User: The target is a peptidase C51 domain-containing protein from the Parcubacteria group.

Target sequence: MHSVLREEGYPVAMLATLLAFIEGSIGSKQYLRLYVQVQQDDQLTHKDVIDNGRFPCALFTSCHLTIMGLLMNGVHTNVTETVEDLYASGWYEIDEPTPGAVVLWAPKMASDEKPHRHIGFVLDDIHAVSTDGVTGRPTKHHVTYGETNGIPNRLIEAFFFHRLLCQ

Starting minibinder sequence: MLTPKQQRLKDLAADFARELEYYREANRTGSPDAISEEDLRREVERAENRYGPDFARFLDEELQ

Predicted starting complex, target first:
Amino acid sequence: MHSVLREEGYPVAMLATLLAFIEGSIGSKQYLRLYVQVQQDDQLTHKDVIDNGRFPCALFTSCHLTIMGLLMNGVHTNVTETVEDLYASGWYEIDEPTPGAVVLWAPKMASDEKPHRHIGFVLDDIHAVSTDGVTGRPTKHHVTYGETNGIPNRLIEAFFFHRLLCQ
Amino acid sequence: MLTPKQQRLKDLAADFARELEYYREANRTGSPDAISEEDLRREVERAENRYGPDFARFLDEELQ
């Protein structure tokens, strides 16, 4: 059950604040690495599960949502767990790009020779912010990465929205 | 004979199907890359509903 964020007795303007956080993160190196501890035999080592900015999109998306109190289960490093937490946290599917929505793009072959779904935020009716596939940094781009013959260059699987962003 | 728009949709459906088949194989082998059959089904349904009947036909052909 999500609580409404408050400041000095006034409710936080959730959508405006989320969008400001997203825009403020553009170009950031914040999402390039996340280390986990790995125990092998009698040694503890660190492993970067983002792989130096190769796979930061779920971290980027879930970090903003966690800070805003819009995810129940915290920060995630993969798209599948992020989407599961969206449903568990009261997000629902919508048909259109709406500012503040989470956008899920269809799988596409990545540099590790595996398909990866991609996730980010809708900024307005034609723009999104998601981590760039080369730099790993959040960037503003067209919501379908442009079009060819009137057809999106990358397919969108879903948009998700949350009732607290309607206020 | 396909229009240029239909050919683009067909190419996209083929790419999408190839990528979905990776996850079907991962599910069959119990790979850590696996995603649930429910998620796969949901993704296909979303794409077909969003991109219309030509895309849906092309995707169904690829997945069979």
């Amino acid at each position: 059950m999500h609580s409404v964020l408050r400041e000095e007795g006034y409710p936080v303007a959730m959508l405006a604040t989320l969008l400001a956080f997203i825009e403020g993160s553009i170009g950031s190196k914040q999402y390039l690495r996340l280390y986990v501890q790995v125990q092998q035999d009698d040694q503890l080592t660190h492993k970067d599960v983002i792989d130096n900015g190769r796979f930061p999109c779920a971290l980027f998306t879930s970090c903003h949502l966690t800070i805003m109190g819009l995810l129940m289960n915290g920060v995630h490093t993969n798209v599948t767990e992020t989407v599961e937490d969206l449903y568990a946290s009261g997000w629902y599917e919508i048909d259109e790009p709406t500012p503040g929505a989470v956008v899920l793009w269809a799988p596409k072959m990545a540099s590790d020779e595996k398909p990866h779904r991609h996730i980010g935020f809708v900024l307005d009716d034609i723009h999104a912010v998601s981590t760039d596939g080369v730099t790993g940094r959040p960037t503003k781009h067209h919501v379908t990465y442009g079009e060819t013959n009137g057809i999106p260059n990358r397919l969108i699987e879903a948009f998700f929205f949350h009732r607290l962003l309607c206020q | 004979m396909l229009t240029p728009k239909q050919q683009r949709l067909k190419d996209l459906a083929a790419d999408f199907a190839r990528e979905l088949e990776y996850y079907r194989e991962a599910n069959r082998t119990g790979s850590p890359d696996a995603i649930s059959e429910e998620d796969l089904r949901r993704e296909v349904e979303r794409a077909e509903n969003r991109y219309g009947p030509d895309f849906a036909r092309f995707l169904d052909e690829e997945l069979q």

Advisor: Every structure and binding outcome here comes from computation, and none has been measured.

User: For the L9->R/R46->Y variant, which way does binding to the target move?

Advisor: Downward: predicted binding deteriorates, so the starting design stays as the template. The binder's L9, in helix 1, rests against target I151. Its R46, in helix 2, forms a salt bridge with target E93 and a hydrogen bond with Y87. The variant cannot be placed reliably on the target, so its contacts are unknown. Adding charge beside a hydrophobic residue and removing it beside an acidic one could both be costly.

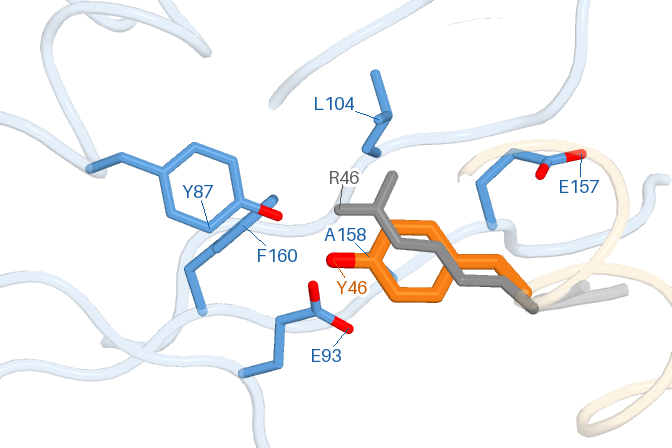
R46->Y on the earlier design's pose near target Y87, E93 and E157, with the old side chain gray, the new one orange and target residues blue. The close-ups each come from a single predicted structure, whose polar contacts are dashed; the description keeps to bonds found in a majority of the models.

User: How would you describe the impact of R42->L/Y51->R on binding?

Advisor: Negative, most likely, and the template stands. Both swaps are in helix 2. Binder R42 only grazes target Y87 and E93, while Y51 lies against target P152 and L155 and hydrogen-bonds to the I156 backbone. No dependable bound structure emerges. Arginine may suit that nonpolar patch poorly, but the two swaps cannot be separated.

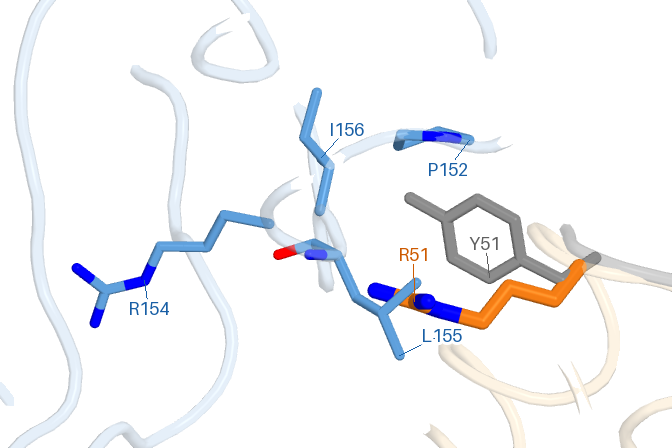
Y51->R laid onto the earlier design's pose, beside target P152, L155 and I156.

User: After E43->T, does binding go down?

Advisor: No, it is predicted to go up by a large margin, and this variant becomes the template. In helix 2, binder E43 forms a salt bridge with target R117 but also crowds the negatively charged E157. Neutral threonine hydrogen-bonds to both, and binder D39 takes over the salt bridge to R117. Relieving the repulsion at E157 probably explains the gain, even though binder D39 and R46 now each have a like charge nearby.

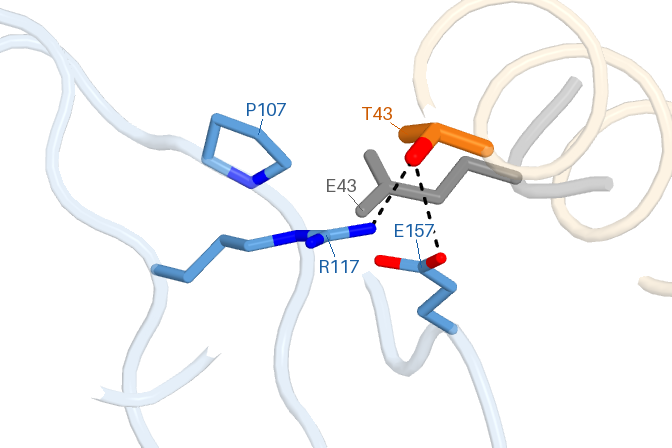
E43->T with target P107, R117 and E157.

User: Evaluate the effect of D33->V on affinity.

Advisor: Predicted affinity decreases, so the swap is dropped. D33, in a binder loop, lies against target K114 and forms a salt bridge with it. Valine only brushes that lysine and has no charge to pair with it, which plausibly accounts for the decline.

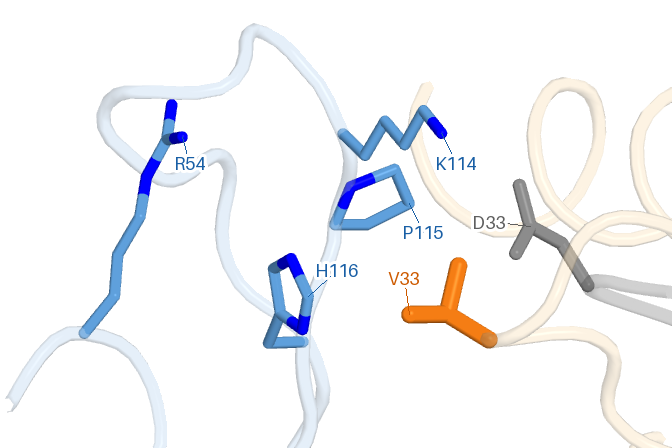
D33->V near target K114, P115 and H116.

User: How would you characterise the impact of Y23->M/R50->A on the bound state?

Advisor: The modelled bound state is greatly destabilised, and the template is unchanged. In helix 1, methionine keeps the contacts that binder Y23 makes with target P107 and P115. In helix 2, R50 hydrogen-bonds to the backbone of target D95 and I156 and leans on I156 and F159, whereas alanine merely skims L155. Binder F16 and E19 lose some packing too. The missing arginine looks like the larger cost, though neither swap is tested alone.

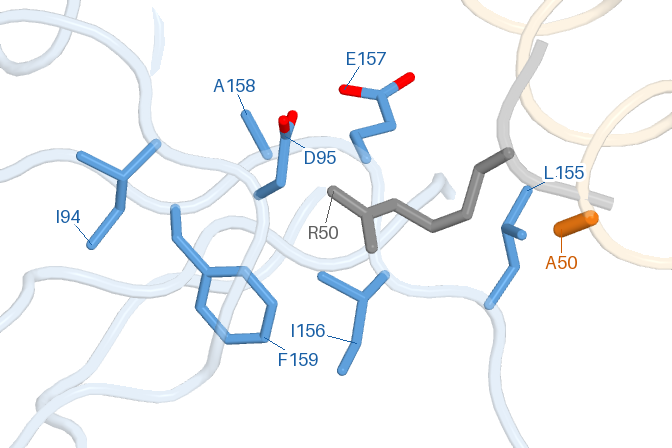
R50->A with target D95, L155, I156 and F159.

User: Which direction does binding take with R46->N?

Advisor: Downward: computed binding deteriorates, so R46 stays. In the template, this binder arginine forms salt bridges with both target E93 and E157, hydrogen-bonds to Y87 and touches A158. Asparagine manages a hydrogen bond to E93 and contact with E157. A short, neutral side chain apparently cannot replace a long, positive one between these glutamates.

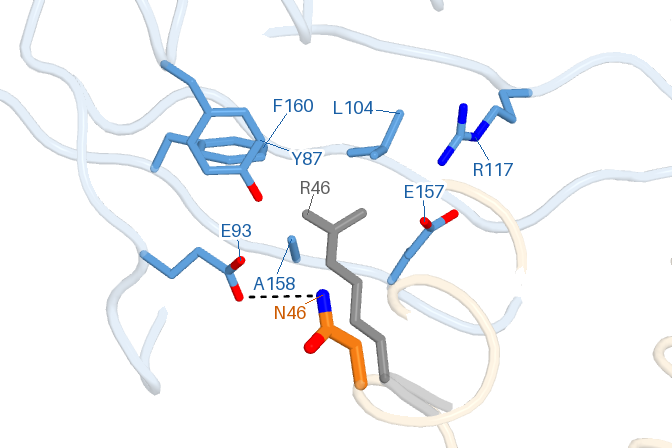
R46->N among target Y87, E93, E157 and A158.

User: What impact does L9->E/Y51->F have on binding?

Advisor: Strongly negative, according to the prediction, so neither swap is kept. Binder L9 covers target I151, and glutamate would bring a charge to that hydrophobic contact. Phenylalanine retains the ring of binder Y51 but lacks the hydroxyl that presumably bonds to the target's I156 backbone. The variant has no trustworthy placement, so either explanation remains an inference.

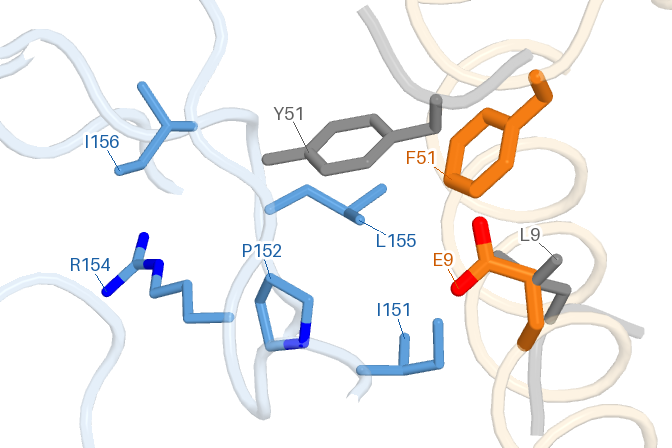
Y51->F and L9->E laid onto the earlier design's pose, near target I151, P152, L155 and I156.

User: After R46->N/F55->E, does binding go down?

Advisor: Yes, it is expected to fall steeply, and the template stands. Binder R46 gives up the charge that pairs with target E93 and E157, while F55, in helix 3, trades a ring resting on target L155 for an acid. The bound arrangement is too uncertain to read new contacts from. Since R46->N alone costs less, F55->E probably adds damage by placing a charge against the leucine.

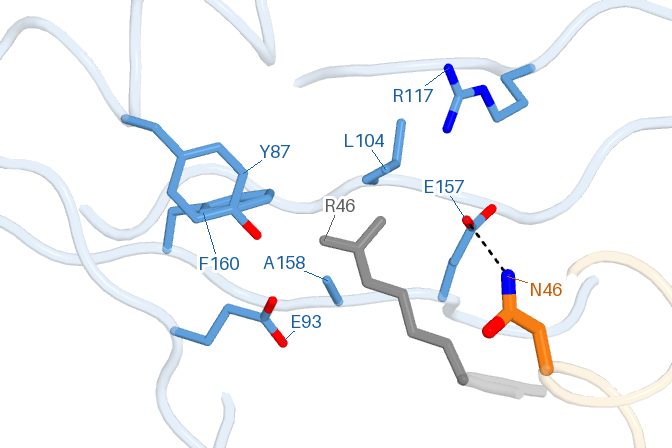
R46->N with target Y87, E93, R117 and E157.

User: Evaluate the effect of Y22->M on affinity.

Advisor: Computed affinity decreases, so the tyrosine stays. In helix 1, binder Y22 lies against target K114 and P115. Methionine keeps P115 but exchanges K114 for M109. Binder D33 also loses its close packing with K114, and D39 its salt bridge with target R117. The broad ring may hold this edge of the interface in place better than a flexible chain does.

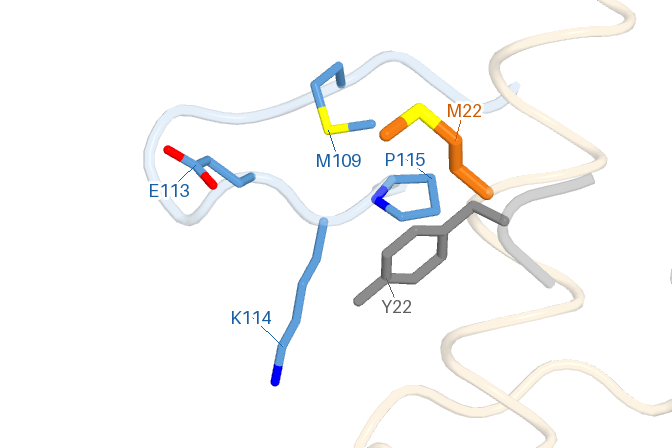
Y22->M with target M109, K114 and P115.

User: What does L12->V do to the bound state?

Advisor: The bound state is predicted to be stabilised, and this variant becomes the template. In helix 1, binder L12 touches target L155, whereas valine touches I151. Binder F16 also loses contact with L155. A smaller hydrophobic side chain may let the helix settle more comfortably, but the contacts alone do not explain the gain.

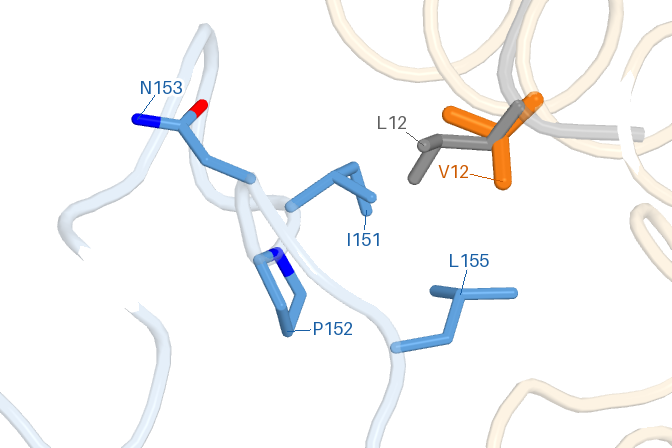
L12->V near target I151 and L155.

User: For F16->I, which way does binding move?

Advisor: Downward: modelled binding deteriorates, and F16 is retained. In this template, the binder's helix 1 phenylalanine has only slight contact with target A106 and P107. Isoleucine touches those and L155 just as lightly. These contacts offer no clear cause, although a beta-branched side chain may fill the space less well than a ring.

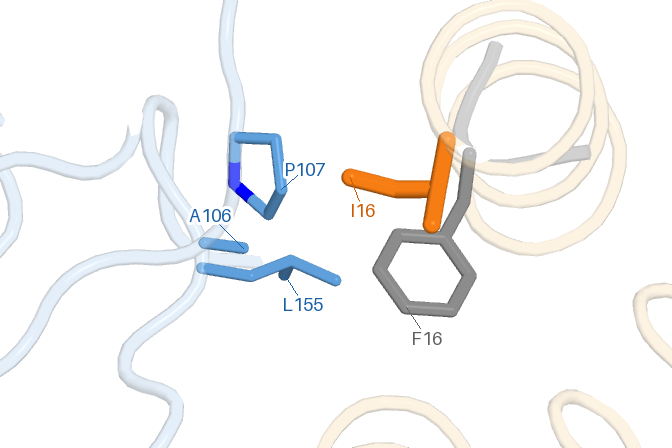
F16->I with target A106, P107 and L155.

User: How would you describe the impact of D33->V now that the template carries V12?

Advisor: Negative, most likely, so D33 stays. The binder's aspartate pairs with target K114, but valine makes no lasting contact with the target. Binder R8 gains contacts with target N149 and N153, while E19 loses P107 and D39 loses its salt bridge with R117. A decline in both backgrounds suggests that the charge pair with K114 matters.

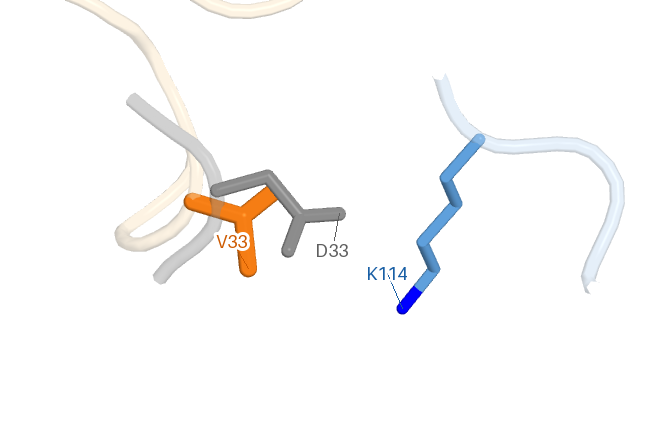
D33->V beside target K114.

User: After R46->I, does binding go down?

Advisor: Yes, predicted binding drops sharply, and the swap is discarded. Isoleucine touches target L155 and E157 but forfeits the arginine's salt bridges with E93 and E157 and its hydrogen bond with Y87. Binder R42 picks up E93, yet D39 loses target R117. As with asparagine, the missing positive charge is the likely problem, and isoleucine's side chain cannot hydrogen-bond either.

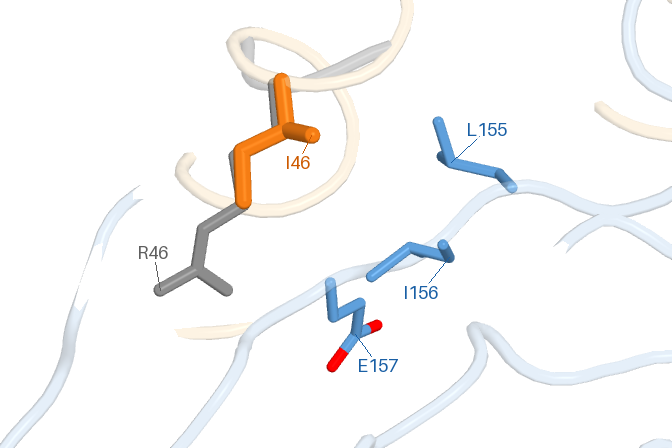
R46->I with the old binder laid onto the new pose, near target L155, I156 and E157.

User: Evaluate the effect of D33->N/R50->K on affinity.

Advisor: Predicted affinity decreases greatly, so the template holds. Asparagine at binder position 33 loses the salt bridge and scarcely reaches target K114. Lysine at 50 keeps the hydrogen bond to the target's D95 backbone and contact with I156, but loses the I156 backbone bond and contact with F159. Arginine's broad, flat tip may offer more than charge alone, though the cost cannot be divided between these swaps.

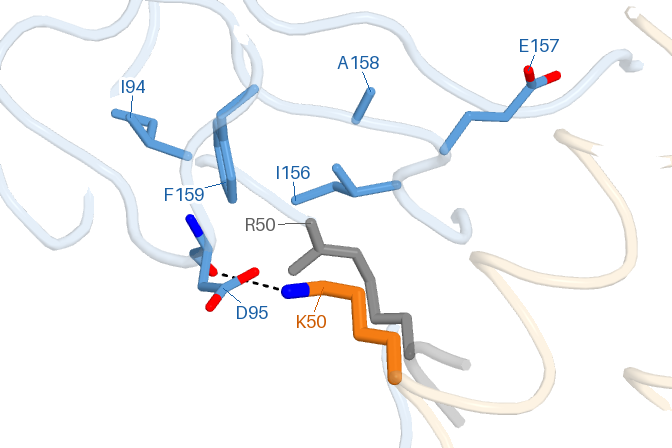
R50->K with target D95, I156 and F159.

User: How would you characterise the impact of E19->P/N49->R on the bound state?

Advisor: The computed bound state is stabilised, and both swaps enter the template. In helix 1, binder E19 touches target P107, K108 and P115 and hydrogen-bonds to the M109 backbone. Proline gives up that bond but nestles against all of these residues. In helix 2, N49 has no persistent target contact, while arginine forms a salt bridge with target E93. Binder F16 gains packing with P107 and L155, although Y23 loses a hydrogen bond to the P115 backbone. Either the nonpolar fit or the added charge pair could be responsible.

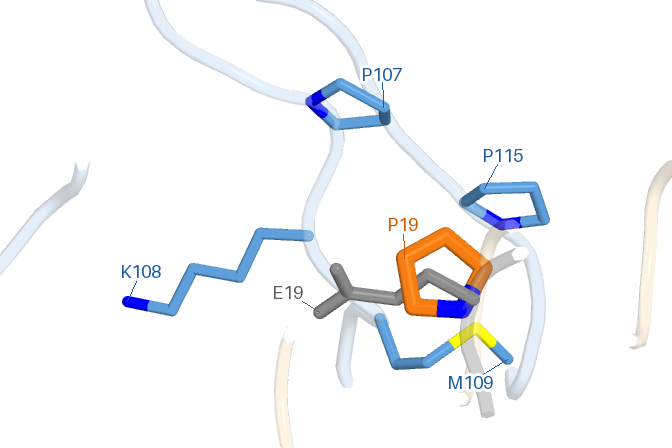
E19->P with target P107, K108, M109 and P115.

User: For K5->R, which way does binding move?

Advisor: There is no clear directional change in predicted binding, so K5 stays. Near the start of binder helix 1, lysine and arginine both lie against target I151. Their long carbon chains probably serve equally well.

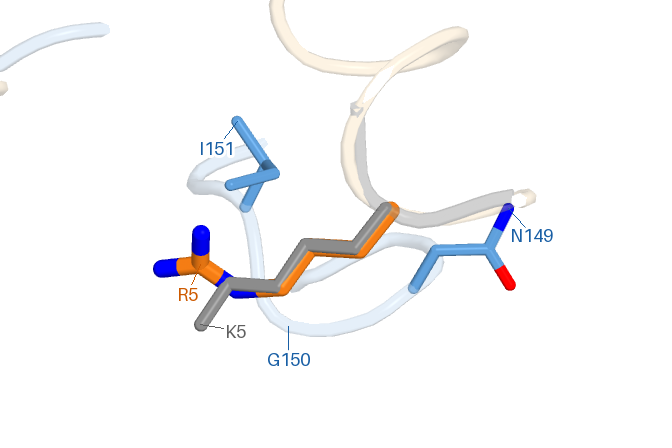
K5->R near target N149, G150 and I151.

User: How would you describe the impact of A34->G on binding?

Advisor: Negligible, most likely, and the template keeps A34. Neither alanine nor glycine at this binder loop position makes a sustained contact with the target, which fits the lack of effect.

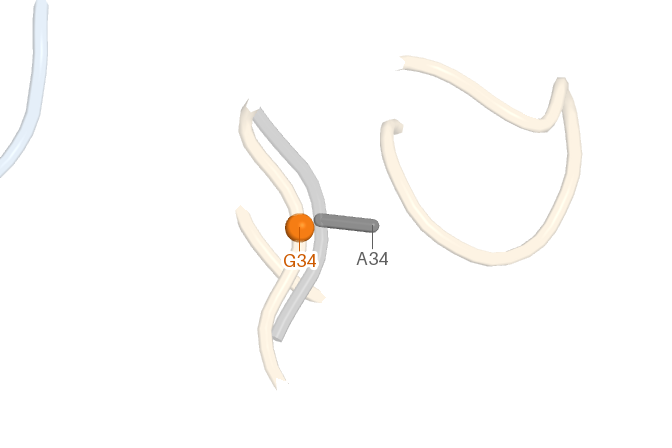
A34->G, with no target residue close enough to be drawn.

User: Which design is best overall, and what does this target want from a binder?

Advisor: The best carries L12->V/E19->P/E43->T/N49->R. It is predicted to bind far better than the starting design, and its interface is modelled with confidence.

Final sequence: MLTPKQQRLKDVAADFARPLEYYREANRTGSPDAISEEDLRRTVERAERRYGPDFARFLDEELQ

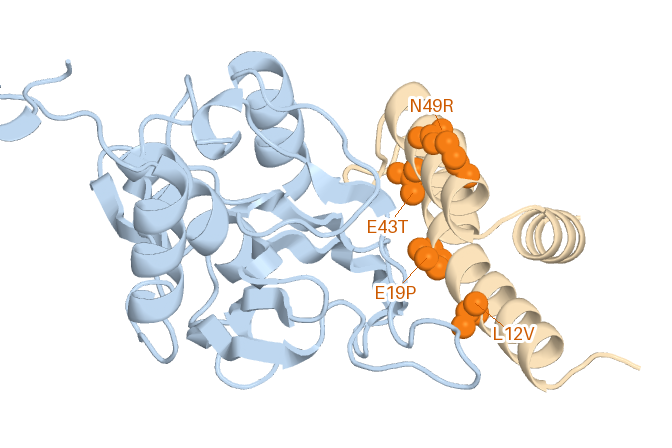
The whole final complex, with the target pale blue, the binder pale orange and the side chains that differ from the start as orange spheres.

The predictions favor careful charge matching along binder helix 2. Position 43 does best with a small, neutral hydrogen-bonding residue between target R117 and E157, while binder D39 pairs with R117. Position 46 wants arginine to span target E93 and E157. R50, which reaches the target's D95 backbone and F159, also looks worth keeping, although it changes only in paired swaps. In the binder loop, an acid at 33 suits target K114.

Elsewhere, the predictions favor nonpolar surfaces. Binder L9, V12, Y51 and F55 cover the target's I151, P152 and L155, with Y51 also bonding to the I156 backbone. Binder F16, Y22 and Y23 meet the stretch from target A106 to P115, and rings are preferred at 16 and 22. P19 and R49 are favored as a pair, while positions 5 and 34 tolerate conservative swaps.

The changes to avoid are an acid at binder position 43, loss of charge at 33 or 46 and, on the less direct evidence of paired swaps, charged side chains at 9, 51 or 55.